Student: The binder covers a patch of strands and neighbouring loops on a DUF4241 domain-containing protein from Acinetobacter.

The target's sequence is: MNLIEQLGGYERAKDGLHRLKLEKKDLLTCGDFVVVESEIDAALIEYRRQHNIFETDDYIIHDGELKVFAMWSSAVEGCAYIGYAYAENGEMAHKDEFRHATDEEIKAGKRLEVS

The starting minibinder is: QKEKLELLIEVLEQFQEKMKELEEMSEEEQEKLMKEIRWFLNMVIKEYKKAEGSGEGSEEIAILAIIIGWIEEILEYLKDFLYRRRRRRRRRRQ

Here is the predicted structure of the unmutated complex.
Amino acid sequence: MNLIEQLGGYERAKDGLHRLKLEKKDLLTCGDFVVVESEIDAALIEYRRQHNIFETDDYIIHDGELKVFAMWSSAVEGCAYIGYAYAENGEMAHKDEFRHATDEEIKAGKRLEVS
Amino acid sequence: QKEKLELLIEVLEQFQEKMKELEEMSEEEQEKLMKEIRWFLNMVIKEYKKAEGSGEGSEEIAILAIIIGWIEEILEYLKDFLYRRRRRRRRRRQ
Repeated sequence: MNLIEQLGGYERAKDGLHRLKLEKKDLLTCGDFVVVESEIDAALIEYRRQHNIFETDDYIIHDGELKVFAMWSSAVEGCAYIGYAYAENGEMAHKDEFRHATDEEIKAGKRLEVS
Repeated sequence: QKEKLELLIEVLEQFQEKMKELEEMSEEEQEKLMKEIRWFLNMVIKEYKKAEGSGEGSEEIAILAIIIGWIEEILEYLKDFLYRRRRRRRRRRQ
């Protein structure tokens, strides 16, 4: 059972993280265990990667490039607005055209942005 | 490219239909719609610049400019609507 399931599911884990940030705390006590804010955040990201859930500012790979997810289109089914992290520009992509970036891809992409 | 322009217009028409429902939307839904329309505007502007830079026919550039103008008009209306809604709520609560 992963951390997200131990916290009561994705939405409850998100709410827990949100409460920590509002209360400016680094720790969440959940019954018999204590969880650090960064551990919840990492677990939420991993959960999204495993379940193909995308939220605003998530890093993605589209056309072999590091980009960010902005939001789903309400007008075109199955499509989202995406862009580059270093510039606010828009393009539309079908959900089958992108995936979550790995930590290594994010590190590599950030080095290319500086170049 | 003619099919691409038709798709852009169809999306714009869907936004215009949603504008008819603004009074029924929550403020959060209205702000989300405004964010989506801004992303759409940025996408169309990118297409306009791409067409302008490639030396494409003046018809595509002109149509994209018209679409941009429509989007900007919708955004201005939505911004004014949100502004007036927030002012009305403040007056009622005082």

How do they meet?

Tutor: The binder's second helix lies across target strand residues M71, Y81 and E91 and reaches the loops at S74 and G90. Its first helix touches target loop residue A75. All structures and binding outcomes here are computed rather than measured. Each variant is compared with the baseline, the best design so far.

Student: In the binder's first helix, V11 rests against target A75. Is V11I an upgrade or a downgrade?

Tutor: Neither; a predicted sideways move, so the baseline stays. The longer isoleucine also reaches target V76, but that extra nonpolar contact seems to count for little.

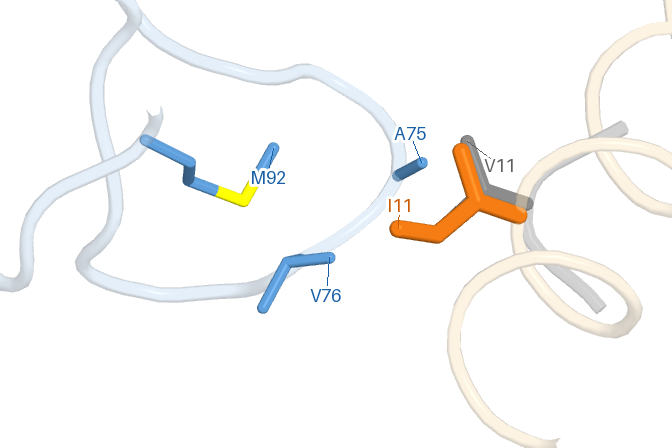
V11I near target A75, V76 and M92, with the old side chain gray, the new one orange and target residues blue. Here and below, any dashes link polar atoms that lie close in one sampled model; the text goes by what most predictions agree on, which may be fewer bonds.

Student: Binder K2 has no steady target contact, and N42 in the second helix grazes target E88 and G90. Would K2R with N42K bind more strongly or more weakly?

Tutor: Comparably, by prediction, and neither is kept. R2 still makes no steady contact, while K42 forms a salt bridge with target E88 and meets N89. Competition from water may limit that charge pair's value.

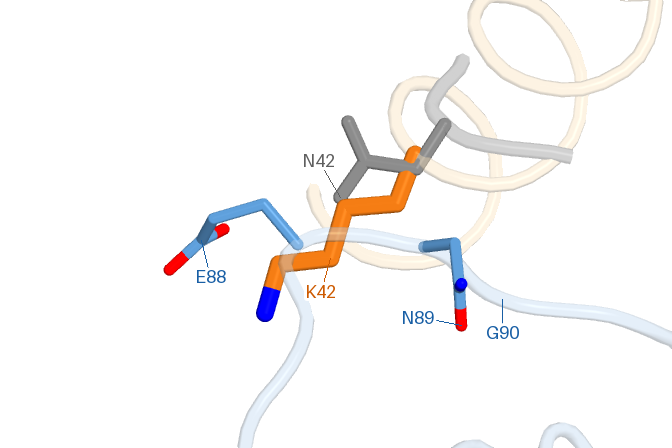
N42K beside target E88, N89 and G90.

Student: Binder W39, in the second helix, lies against target A70, Y81, I82, G83 and G90. How would you categorise W39T?

Tutor: As affinity-reducing in the prediction. The variant has no reliable pose, but threonine is probably too small to replace tryptophan's broad ring over these strands.

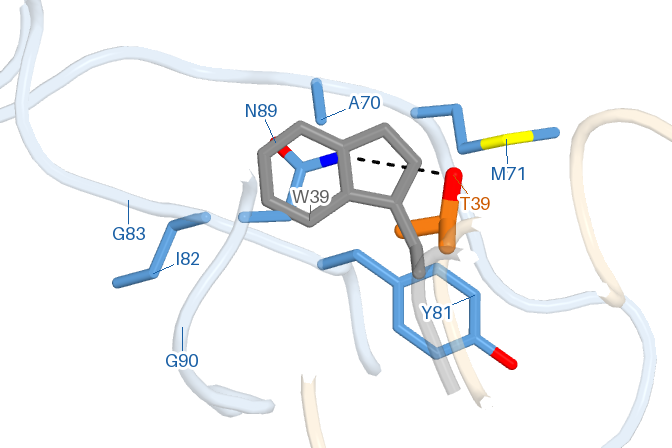
W39T with target residues including A70, Y81, I82, G83 and G90.

Student: One turn away, binder E36 contacts target M71, S73, S74 and Y81, hydrogen-bonding to the backbone and side chain of S74. Is E36A enhancing, neutral or detrimental?

Tutor: Severely detrimental to predicted affinity, with no dependable placement of the binder. Alanine's methyl group cannot make those hydrogen bonds, which likely anchor the helix to the loop.

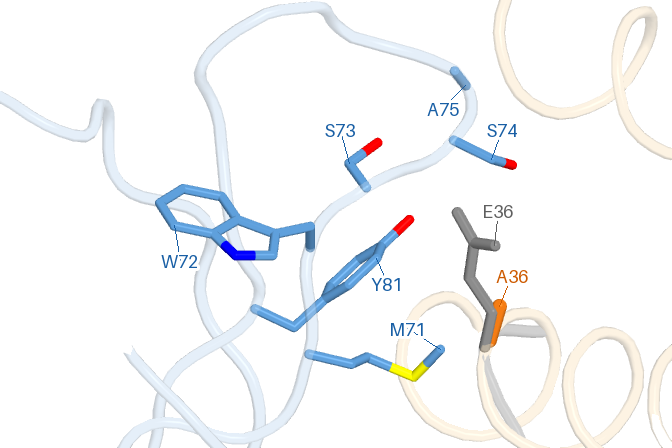
E36A laid onto the baseline pose, near target M71, S73, S74 and Y81.

Student: Binder M43 touches target G90, E91 and M92. What happens to binding if M43N accompanies E36T, at the position that holds target S74?

Tutor: It is expected to fall sharply, and the pose is uncertain. Threonine may be too short to reach S74, and asparagine too polar to replace methionine, but their effects cannot be separated.

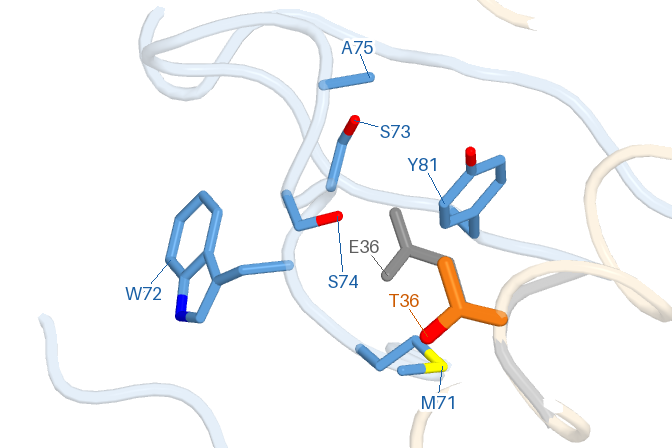
E36T laid onto the baseline pose, near target M71, S73, S74 and Y81.

Student: K18, in the binder's first helix, only brushes target S74. Gain, loss or no change from K18S?

Tutor: No predicted change, so K18 stays. Serine has no steady target contact, and binder Q14 loses its hydrogen bond to the target A75 backbone. Neither interaction appears essential here.

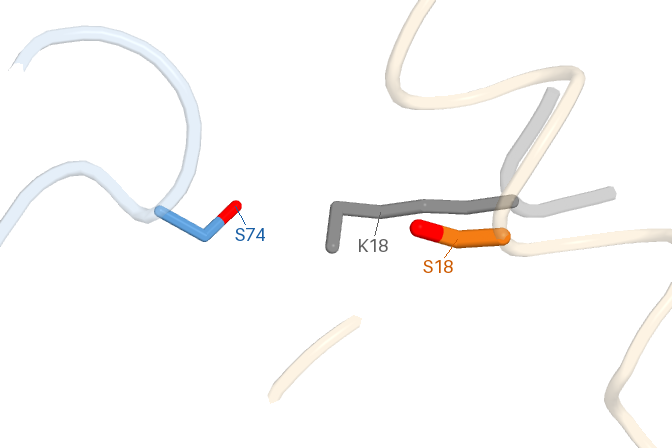
K18S near target S74.

Student: Back to binder M43, against target G90, E91 and M92. Is M43V an upgrade or a downgrade?

Tutor: A large predicted upgrade, and it becomes the baseline. Valine keeps target G90 and E91 and trades M92 for Y81. Binder E36 gains a hydrogen bond to Y81, and binder K46 settles against E91, its salt-bridge partner. The compact, branched side chain probably lets the helix seat more snugly.

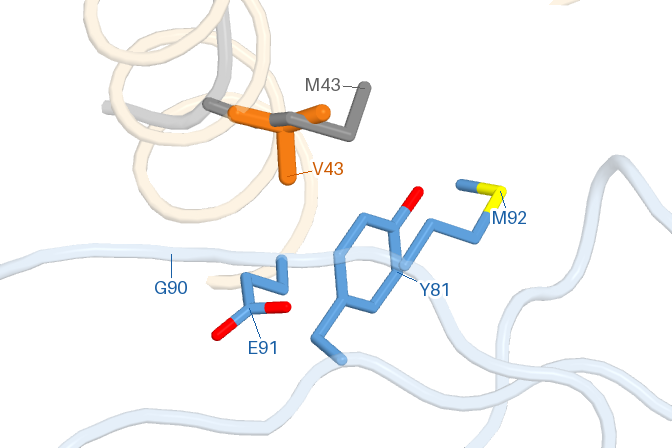
M43V among target Y81, G90, E91 and M92.

Student: Binder E36 now hydrogen-bonds to target S74 and Y81, and binder F40 leans on Y81. Would E36Y with F40Y make a stronger or weaker binder?

Tutor: Far weaker, as modelled, with no trustworthy pose. A bulky, neutral tyrosine probably cannot reproduce glutamate's hydrogen bonds, though the added hydroxyl at position 40 may also contribute.

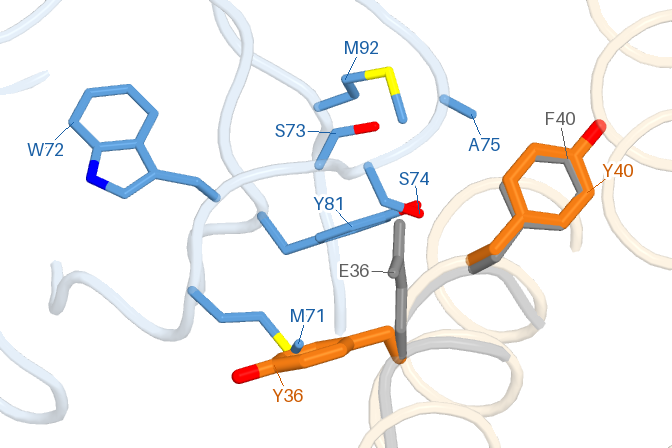
E36Y and F40Y laid onto the baseline pose, near target M71, S74, Y81 and M92.

Student: E36D keeps the charge that faces target S74 and Y81. Which category does it fall into?

Tutor: Strongly affinity-reducing, by prediction, and its contacts are uncertain. Aspartate is one methylene shorter, which suggests that charge is insufficient: the carboxylate must also reach its partners.

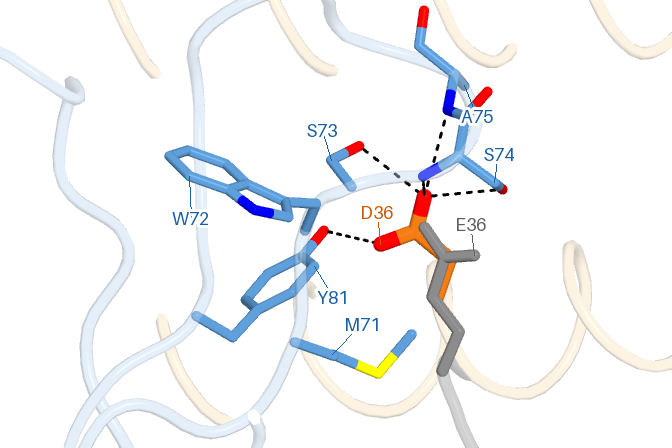
E36D near target M71, S73, S74 and Y81.

Student: Binder K35 lies against target M71, and binder V43 against Y81, G90 and E91. How would you classify K35H with V43F?

Tutor: As highly detrimental to computed affinity. H35 only grazes M71, while F43 meets E91 and M92 but leaves Y81 and G90. Binder E36 loses its bond to Y81, and binder N42 its contact with target N89. The large ring may wedge the helix away, although K35H could share the blame.

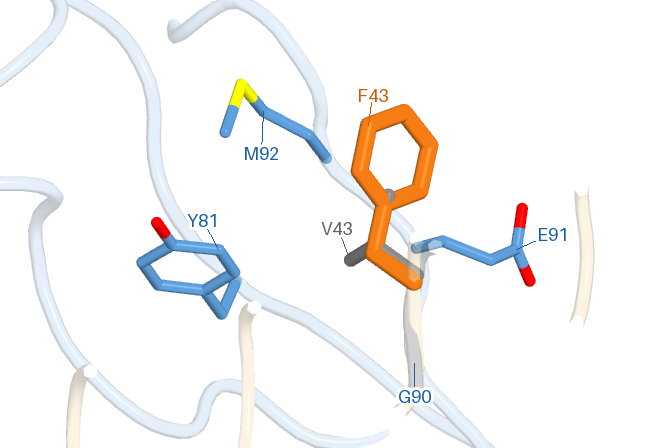
V43F among target Y81, G90, E91 and M92.

Student: E27, in the binder's second helix, has no lasting target contact. What happens to binding with E27M?

Tutor: It is expected to stay put, and the baseline stands. Methionine finds no partner either, presumably because the position lies outside the interface.

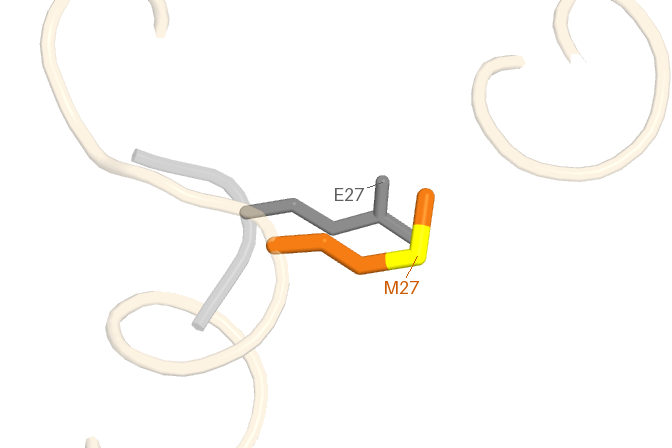
E27M, with no target residue close enough to draw.

Student: Gain, loss or no change from V11P, where the binder's valine touches target A75?

Tutor: No change in predicted binding, so valine stays. Proline touches target V76 instead, binder F15 meets A75, and binder E36 hydrogen-bonds to target S73. Proline usually strains a helix, and these new contacts may offset that cost.

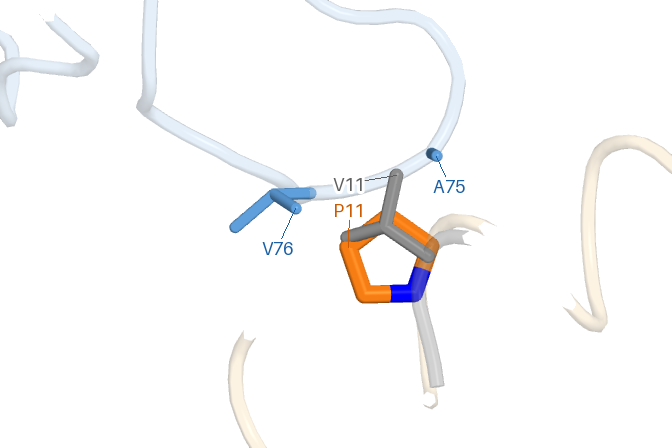
V11P beside target A75 and V76.

Student: Binder W39 covers target A70, Y81, I82 and G90, while binder V43 meets Y81, G90 and E91. Is W39Q with V43A an upgrade or a downgrade?

Tutor: A predicted downgrade. Q39 touches target M71 and Y81, and A43 retains only E91. Binder E36 loses its bond to Y81, and binder N42 leaves target N89. Both replacements offer less nonpolar surface, a plausible cause.

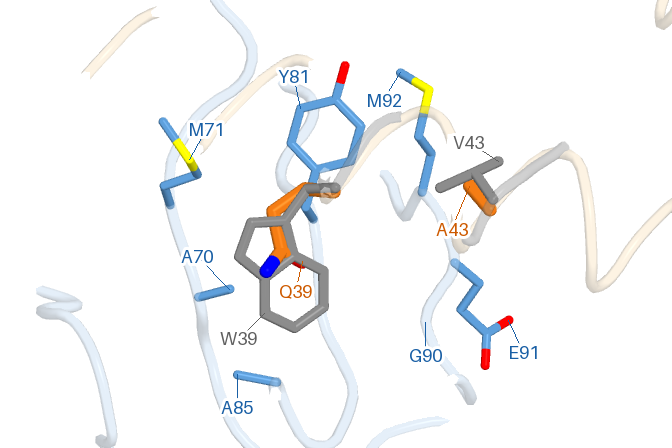
W39Q and V43A near target A70, M71, Y81, G90 and E91.

Student: Binder Q14 touches target A75 and hydrogen-bonds to its backbone, and binder F40 rests on target Y81. Stronger or weaker with Q14L and F40L?

Tutor: Weaker, as modelled. L14 still touches A75 but cannot make the hydrogen bond, L40 scarcely reaches Y81, and binder N42 loses target N89. The same bond disappears harmlessly with K18S, so lost aromatic packing is the likelier cause, though neither mutation is isolated.

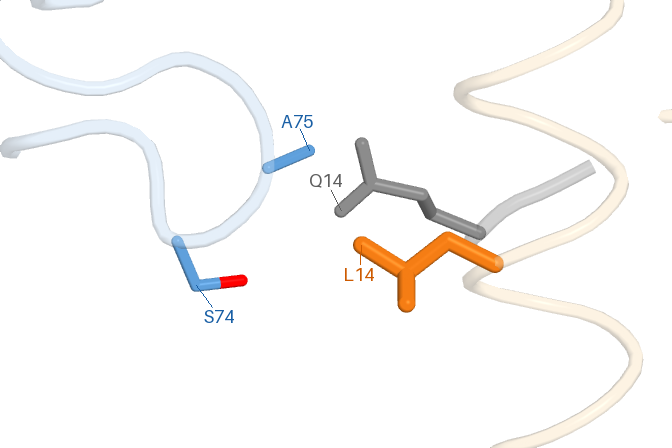
Q14L beside target S74 and A75.

Student: With binder Q14 bonded to the target A75 backbone and binder N42 against target N89, how would you categorise Q14H with N42H?

Tutor: As affinity-enhancing in the prediction, so both join M43V in the baseline. H14 lies against target S74 and A75 and hydrogen-bonds to the backbone and side chain of S74, while binder K18 loses a bond to that serine. H42 contacts target E88 as well as N89. Histidine's flat, polar ring may suit both loops, but the credit cannot be divided.

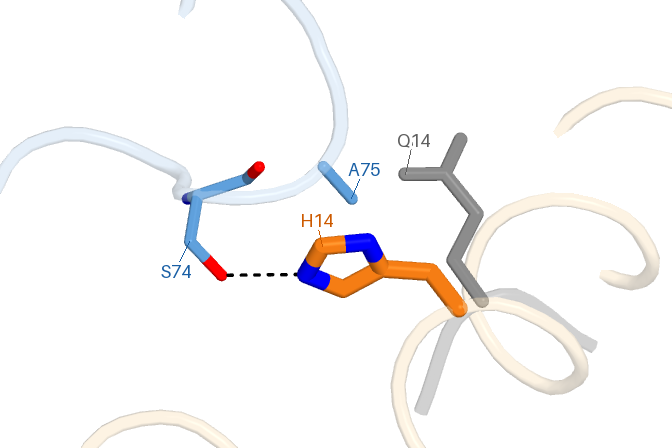
Q14H beside target S74 and A75.

Student: Binder V11 touches target A75, and binder H42 touches E88 and N89. Is V11I with H42K enhancing, neutral or detrimental?

Tutor: Neutral for predicted affinity, and neither is kept. I11 adds target V76 and M92, whereas K42 keeps only N89. A small gain and loss may cancel, or both may be unimportant.

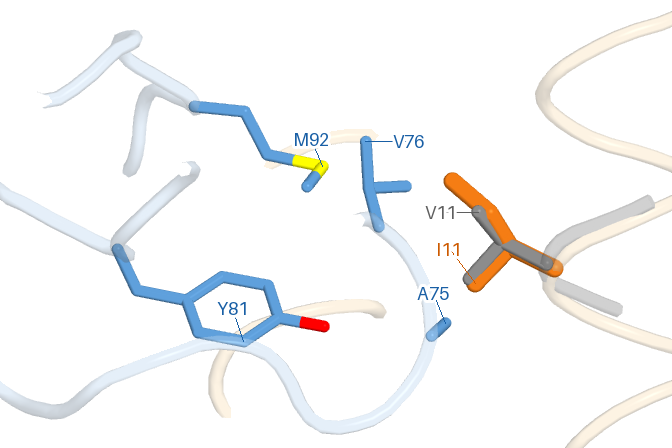
V11I near target A75, V76, Y81 and M92.

Student: R38, in the binder's second helix, makes no consistent target contact. What does R38K do to binding?

Tutor: It likely stays put, according to the prediction, so arginine remains. Lysine keeps the charge and also lacks a partner. Neighbouring binder W39 loses contact with target G83, apparently at little cost.

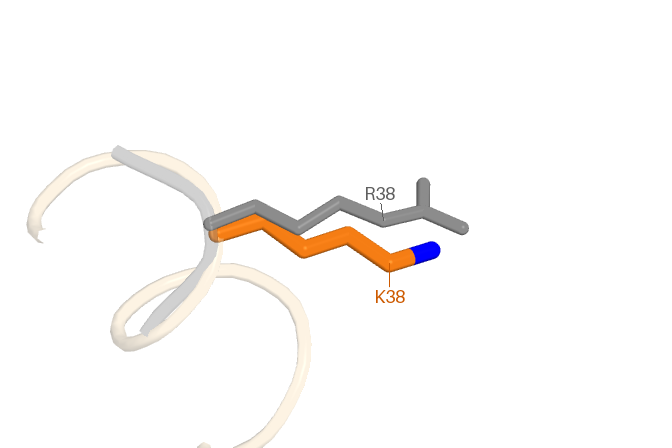
R38K, with no target residue near enough to show.

Student: And V11I alone on this baseline, where valine still meets target A75: gain, loss or no change?

Tutor: No computed change, so it is not adopted. Isoleucine again adds target V76 and M92, but binder W39, V43 and K46 lose packing against target G83, G90 and E91, respectively. Contact seems merely to shift between the helices.

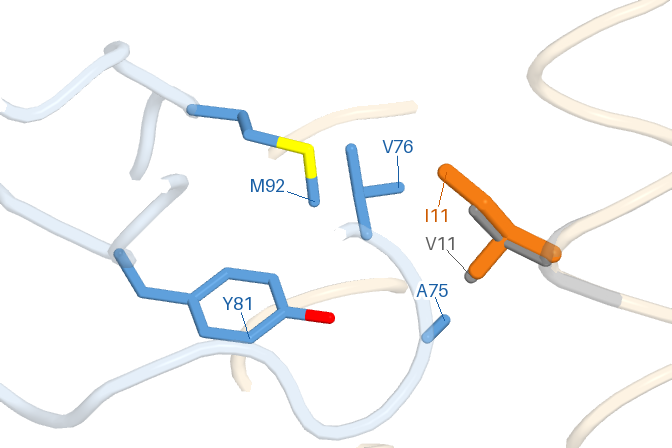
V11I with target A75, V76, Y81 and M92.

Student: F15, in the binder's first helix, skims target S74 and Y81, while binder F40 presses against Y81. Is F15L with F40A an upgrade or a downgrade?

Tutor: A predicted downgrade. L15 only brushes S74, A40 hardly reaches Y81, and binder V43 loses Y81 too. Binder V11 gains target M92 and binder K35 hydrogen-bonds to target T56, but these apparently cannot replace the packing around Y81. Either lost ring could matter.

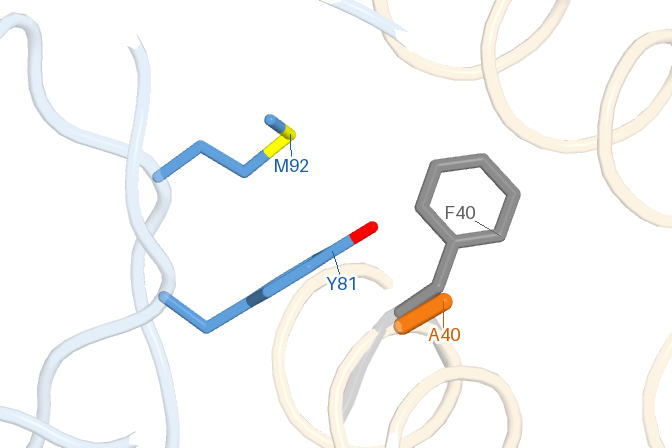
F40A near target Y81 and M92.

Student: Which design comes out best overall?

Tutor: The one carrying Q14H, N42H and M43V. It is predicted to bind far better than the start, and its interface is modelled with confidence.

Its sequence is: QKEKLELLIEVLEHFQEKMKELEEMSEEEQEKLMKEIRWFLHVVIKEYKKAEGSGEGSEEIAILAIIIGWIEEILEYLKDFLYRRRRRRRRRRQ

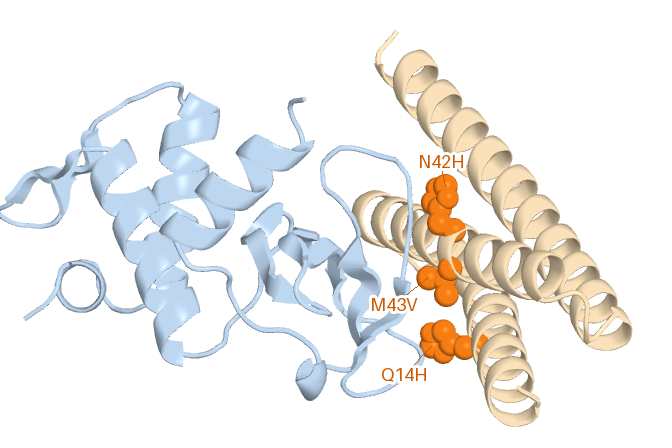
The final complex, with the target pale blue, the binder pale orange and the Q14H, N42H and M43V side chains as orange spheres.

Student: So what does this target want from a binder?

Tutor: The predictions favor a second helix fitted closely around target Y81. On the binder, that means glutamate at 36, long enough to hydrogen-bond to target S74 and Y81; a broad tryptophan at 39 over the strands; a compact valine at 43; and probably phenylalanine at 40, though it is only changed alongside other positions.

Around that core, they favor histidines at 14 and 42, taken as a pair, against the target's S74 and N89 loops. Binder K32 and K35 rest on target M71, and binder K46 pairs with target E91.

They argue against shortening or replacing binder E36, shrinking W39 and, less certainly, shrinking F40 or placing a large ring at 43. Extra contacts at binder position 11 and mutations away from the interface bring no predicted benefit.